# Nanobody variants against a bacterial cytoplasmic protein

The target was a cytoplasmic protein from bacteria.

Target sequence: MSGHRDPGLDTLLDLDGQMLFVDPEGGHWVKFIVTRVPASPEKPHGLDYSLTLHGPSGERLVGFDNAHPVGRGRRGEPMDHRHRLQTVKPYAYEDAATLLADFWQAVDAVLKERGAL

Starting nanobody, numbered sequentially along the chain: QVQLVESGGGLVQPGGSLRLSCAASGFTVSKPLMTWVRQAPGKGPEWIADIIPDYSYNRDDSTKGRFTISRDNAKNTLYLQMTSLKPEDTALYYCTAQILLEGPGKPPEIYRGPGTQVTVSS

A model of the two together, with the target as the first chain:
Amino acid sequence: MSGHRDPGLDTLLDLDGQMLFVDPEGGHWVKFIVTRVPASPEKPHGLDYSLTLHGPSGERLVGFDNAHPVGRGRRGEPMDHRHRLQTVKPYAYEDAATLLADFWQAVDAVLKERGAL
Amino acid sequence: QVQLVESGGGLVQPGGSLRLSCAASGFTVSKPLMTWVRQAPGKGPEWIADIIPDYSYNRDDSTKGRFTISRDNAKNTLYLQMTSLKPEDTALYYCTAQILLEGPGKPPEIYRGPGTQVTVSS
Repeated sequence: MSGHRDPGLDTLLDLDGQMLFVDPEGGHWVKFIVTRVPASPEKPHGLDYSLTLHGPSGERLVGFDNAHPVGRGRRGEPMDHRHRLQTVKPYAYEDAATLLADFWQAVDAVLKERGAL
Repeated sequence: QVQLVESGGGLVQPGGSLRLSCAASGFTVSKPLMTWVRQAPGKGPEWIADIIPDYSYNRDDSTKGRFTISRDNAKNTLYLQMTSLKPEDTALYYCTAQILLEGPGKPPEIYRGPGTQVTVSS
């Protein structure tokens, strides 16, 4: 352990491999991929994660992940980032509970914009 | 076998309060994604609020601050606390559960109850 508690980590890890529908019509769904990895400067939390929202055609609408560098990856910097439609931004990981809350808020926002809620 | 049964609906005056219950059997309410959904006549389903371990949130802006989702793991029951009810809240309210299957990438099994009617009227 890195010497810090990570609230919500057990919940996040339990979601690994799961797919959930997030609208009443079943046209939108989220997918969770979460594994432990050795901690590093690029992944200081010791996680590989990909949390994604998909639309009816399978298109990704929201993504929070750290699997790939964004643009020109920098050595020694965290690779955490978020996607919303065509936009990519850095993401400041705090803990797993915050990650889940931020992801669900982003999902809700996109579903409302699309009239799915 | 999985079962969801809602109760607590009824006729209430505007400004009133109700607590809806969703009693579950065949699984524990503490693990799956559970939701309250409402549907009024002539309208599509409206996803009100969700709960998963360690997190709950209200999706519906019109009920935000008035409706609260919660669960009681000891009673295996999901709740929707409704306050400041308005005629626009009149609908059939039902709960759903998405029960995860073993193995990665498998879609969940989805269950819903028959619902409980809430009618807000003078």

All structures and outcomes here came from computational prediction, and none was measured.

## 1. Y55→F

The first candidate, Y55→F in CDR2, was a better predicted binder than the starting nanobody. Tyrosine had rested against the target's helical residues A101 and W104. Phenylalanine kept both and also reached L100, while the binder's D50 gained a hydrogen bond to target W104. This largely nonpolar patch probably suited a ring without a hydroxyl, a group that is costly to bury unless it finds a partner. F55 was carried forward.

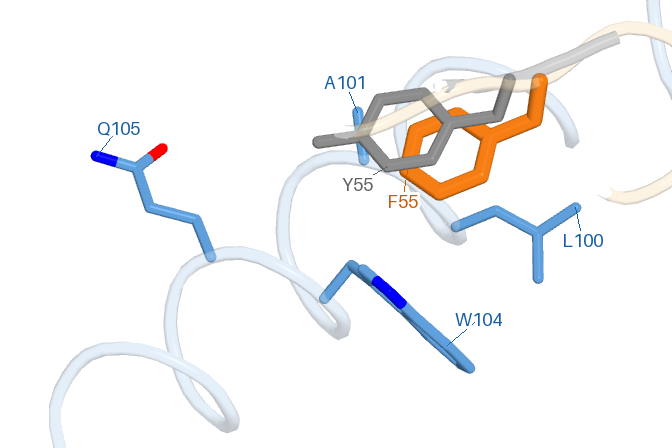
Y55→F beside target L100, A101, W104 and Q105, with the old side chain in gray, the new one in orange and target residues in blue. In every panel, a dashed line is a polar contact in that particular model; the text follows the consensus of the predictions, so the two can differ.

## 2. P108→W

P108→W in CDR3 gave a predicted loss against the running best. Like proline, tryptophan touched F21 on a target strand, but the binder's neighboring P107 lost its own contact with that ring. Two consecutive prolines make a stiff stretch of backbone, and replacing one may have disturbed the shape that presented both to F21.

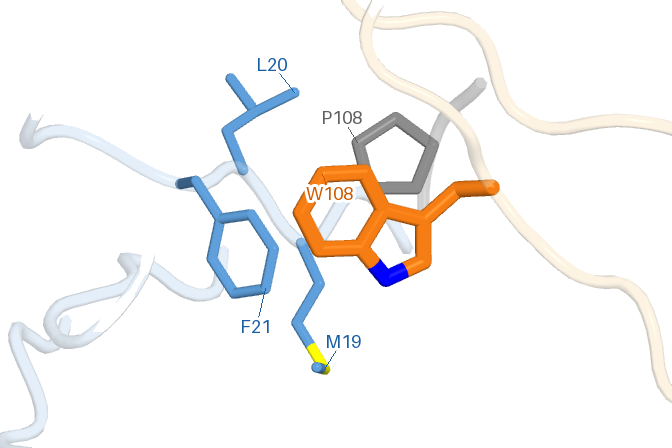
P108→W with target M19, L20 and F21.

## 3. R59→W

With R59→W in CDR2, predicted binding was essentially unchanged. Arginine had lain against target V22 and hydrogen-bonded to its backbone. Tryptophan gave up both interactions and instead met target W104, V107, D108 and L117, while the bond from its own backbone to target K112 persisted. The broader packing seems to have roughly paid for what was lost. The running best kept R59.

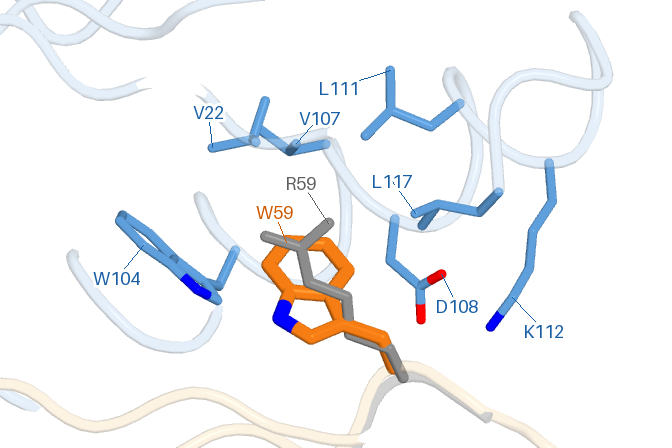
R59→W among target V22, W104, V107, D108, L111, K112 and L117.

## 4. Y57→D

The CDR2 mutation Y57→D was expected to reduce affinity sharply. In the running best, tyrosine covered W104, Q105 and D108 on the target helix and hydrogen-bonded to D108. The candidate could not be placed reliably on the target, so its contacts were unknown. Plausibly it suffered both from losing the ring and from bringing a negative charge near D108.

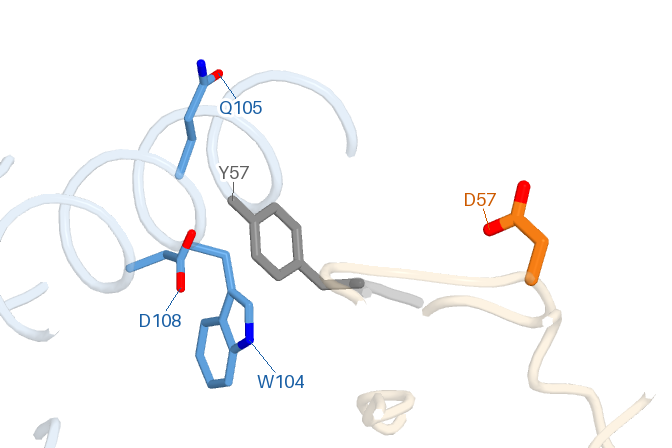
Y57→D, superimposed on the earlier design's pose, with target W104, Q105 and D108.

## 5. P108→L

Predicted binding was weaker with P108→L in CDR3. Leucine retained target F21 and added L20, but the binder's P107 came away from F21, and its L100 from target Q18. As with tryptophan, a larger hydrophobic side chain apparently could not make up for proline's effect on the surrounding loop.

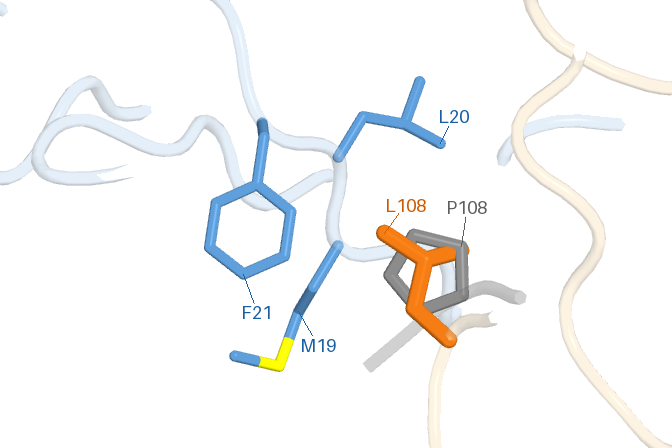
P108→L next to target M19, L20 and F21.

## 6. P108→R

P108→R was inferior to the running best by the score. Arginine still leaned on target F21, and once more the binder's P107 did not. Since aromatic, aliphatic and charged replacements all shared that loss, the likelier cause was the removal of proline itself.

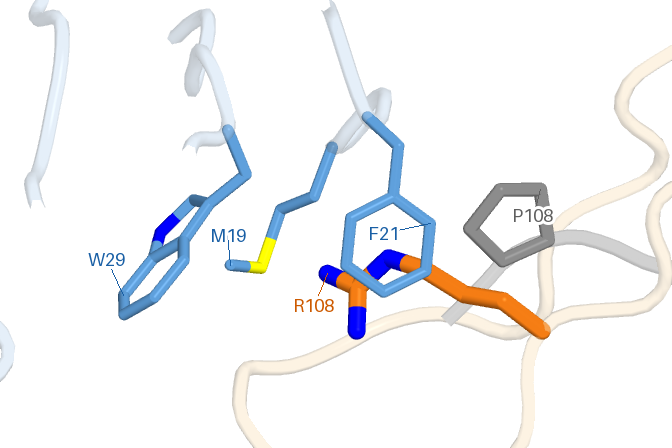
P108→R near target M19, F21 and W29.

## 7. L33→N

In CDR1, L33→N made a poorer predicted binder. Both side chains contacted target L20, but with asparagine the hydrogen bond between binder D50 and target W104 disappeared. A small polar amide was probably a worse partner for L20 than another leucine, and the missing bond suggested that the disturbance spread to CDR2.

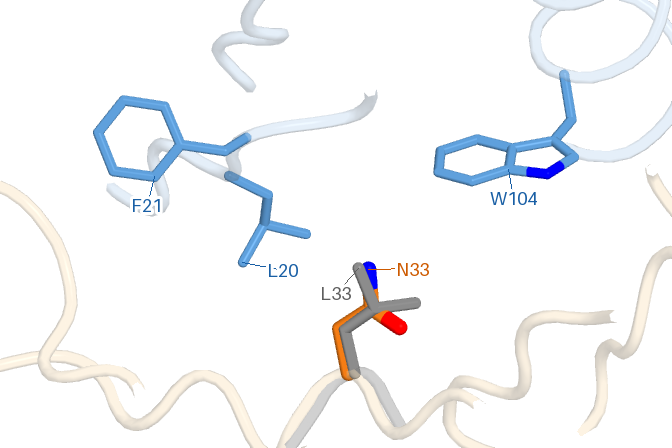
L33→N with target L20, F21 and W104.

## 8. Y57→K

Y57→K produced a large predicted loss. No dependable binding arrangement emerged to compare with tyrosine's hold on target W104, Q105 and D108. Lysine might look like a natural partner for D108, yet both charges fared badly here. That pointed to tyrosine's broad, neutral ring as more valuable than a possible charge pair.

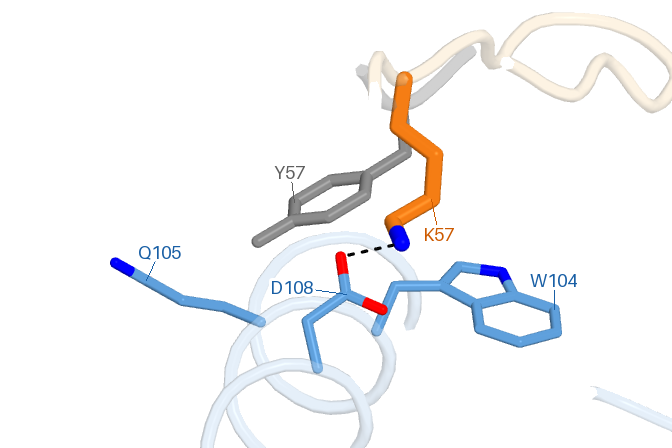
Y57→K with target W104, Q105 and D108.

## 9. Y57→N

The candidate carrying Y57→N showed weaker predicted binding. Asparagine stayed against target W104 but lost Q105 and D108, including the hydrogen bond to the latter. The penalty was smaller than with either charged residue, so a neutral group seemed easier to accommodate, though this one was probably too short to span the helix surface.

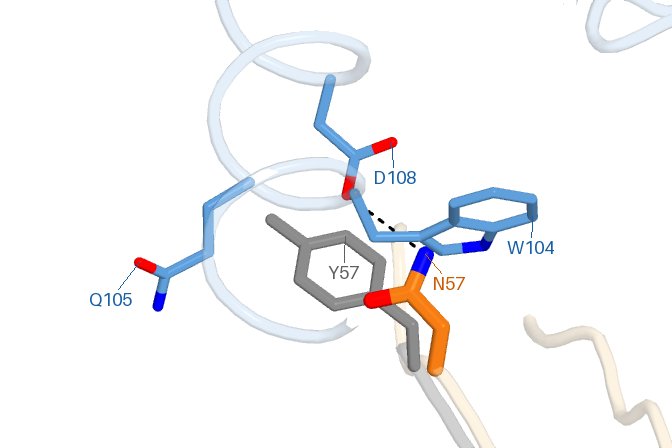
Y57→N beside target W104, Q105 and D108.

## 10. L101→Q

L101→Q in CDR3 brought a predicted gain. Neither leucine nor glutamine made a consistent contact with the target, so the contacts did not explain the result. Q101 joined F55 in the running best.

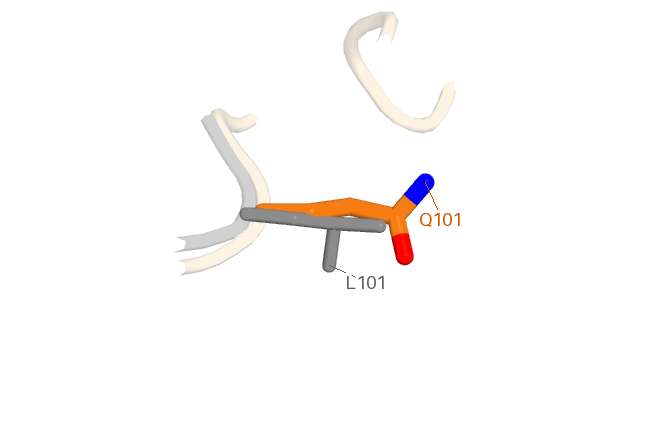
L101→Q, with no target residue near enough to be drawn.

## 11. P108→F

P108→F was far inferior by the score to the updated running best. Phenylalanine settled against target M19 and L20 in place of F21, and the binder's P107 lost F21 too. This was the only replacement tried in which both positions left that ring, which may account for the heavier penalty.

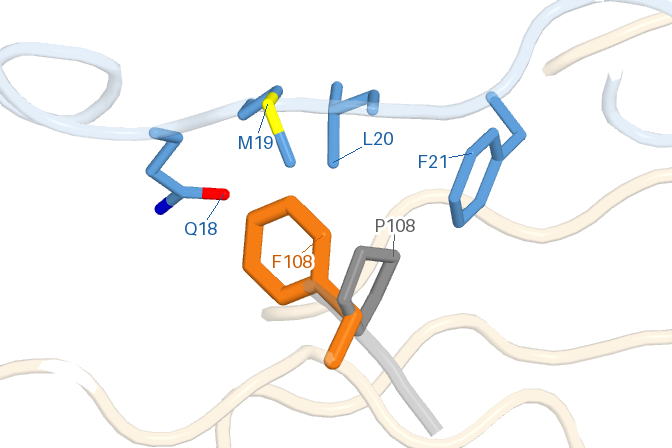
P108→F along target Q18, M19, L20 and F21.

## 12. Y57→V

Y57→V was expected to reduce affinity. Valine kept target W104 and D108 but missed Q105. Elsewhere, the backbone of binder P53 lost its hydrogen bond to target T11, and binder R59 lost both its packing and its hydrogen bond at target V22. New contacts, from binder R59 to target L117 and from binder L100 to target L20, evidently did not compensate. Hydrophobicity alone seemed insufficient here, perhaps because the full ring also helped seat the rest of CDR2.

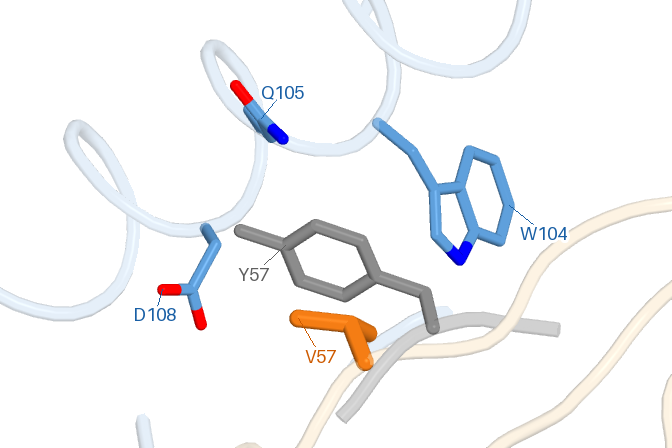
Y57→V against target W104, Q105 and D108.

## 13. R59→Q

Predicted binding became much weaker with R59→Q. Arginine had contacted target V22 and hydrogen-bonded to its backbone, while its own backbone bonded to target K112. The glutamine candidate's placement was too uncertain to interpret. Given that tryptophan had been tolerated, positive charge was unlikely to be essential. Glutamine may simply have lacked both arginine's reach and tryptophan's packing surface.

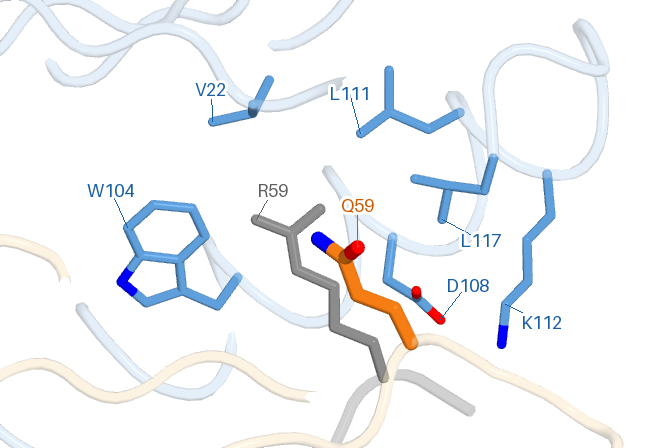
R59→Q among target V22, W104, D108, L111, K112 and L117.

## 14. P53→G

P53→G in CDR2 was superior by the score. Proline had sat against target T11 and bonded to it through the backbone, whereas glycine only grazed it. However, the backbone of binder D54 picked up a hydrogen bond to T11. Binder R59 also gained packing and a salt bridge with target D108, while giving up its packing on V22 and its backbone bond to K112. Glycine's flexibility may have let the loop settle into a more favorable arrangement. G53 was carried forward with F55 and Q101.

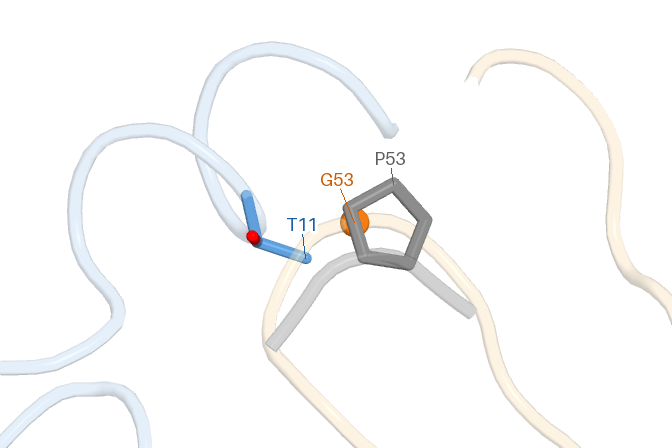
P53→G beside target T11.

## 15. L33→F

L33→F in CDR1 resulted in a predicted loss. Phenylalanine kept target L20 and extended to W104, and the binder's W47, I52 and R59 gained contacts with target L117, L15 and W104, respectively. Against that, binder D50 lost its hydrogen bond to W104, and R59 lost its bond to the V22 backbone and its packing on D108. The bulkier ring may have crowded these interactions. Both replacements for L33 cost the D50 bond, suggesting a close fit around leucine.

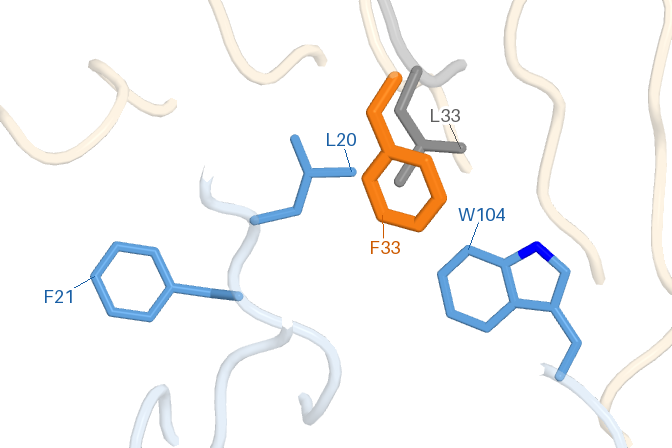
L33→F with target L20, F21 and W104.

## 16. Q98→L

The CDR3 mutation Q98→L made a far poorer predicted binder. Glutamine had both touched target F21 and hydrogen-bonded to its backbone. Leucine contacted L20 and F21, but its side chain could not form that bond. Binder L33 gained target W104, while in the framework W47 lost target F21 and D61 lost its salt bridge to target K112. The amide had probably anchored the nanobody on the strand, satisfying a polar backbone group amid hydrophobic side chains.

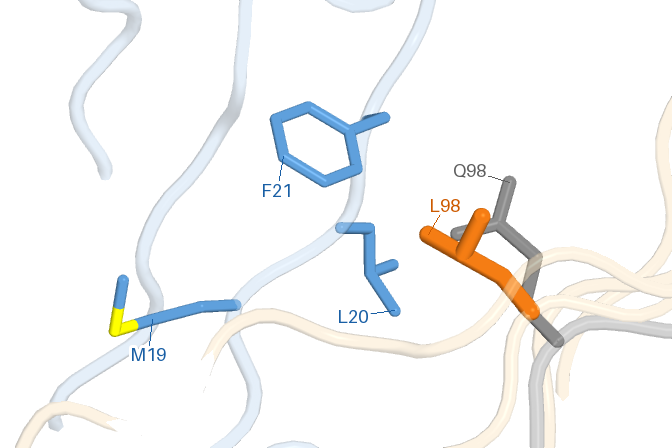
Q98→L alongside target M19, L20 and F21.

## The overall best and what the predictions favored

The best design was candidate 14, which combined P53→G, Y55→F and L101→Q. Its predicted binding was far stronger than that of the starting nanobody, and its interface was modelled with confidence.

Final sequence: QVQLVESGGGLVQPGGSLRLSCAASGFTVSKPLMTWVRQAPGKGPEWIADIIGDFSYNRDDSTKGRFTISRDNAKNTLYLQMTSLKPEDTALYYCTAQILQEGPGKPPEIYRGPGTQVTVSS

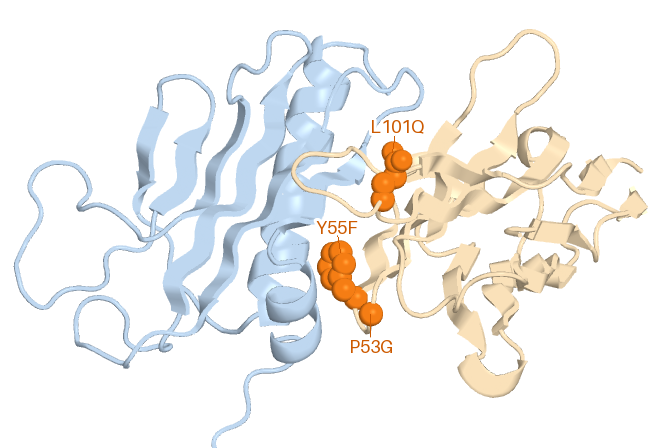
The whole final complex, with the target in pale blue, the binder in pale orange and side chains that differ from the start as orange spheres.

Along the target's M19–P24 strand and loop, the predictions favored close packing secured by backbone hydrogen bonds. The binder's L33 met L20, its P107, P108 and I110 gathered around F21, and its Q98 bonded to the F21 backbone. Framework W47 covered F21 through P24, with P45 also on P24, though neither framework residue was varied.

On the target helix around W104, they favored aromatic rings on the binder: phenylalanine at 55 and tyrosine at 57. Position 59 did best with a large side chain, either arginine linking target V22 and D108 or, about equally when tested, tryptophan. Polar links from binder D50, D54 and D61 to target W104, T11 and K112, respectively, completed the interface. Glycine at 53 and glutamine at 101 were preferred despite little or no direct contact.

The predictions argued against replacing the binder's P108, putting a smaller or especially a charged residue at 57, shortening R59 to glutamine, exchanging L33 for asparagine or phenylalanine, and trading the Q98 amide for leucine. Extra hydrophobic contact did not improve predicted binding when it displaced the paired prolines or the hydrogen bonds to the target's backbone.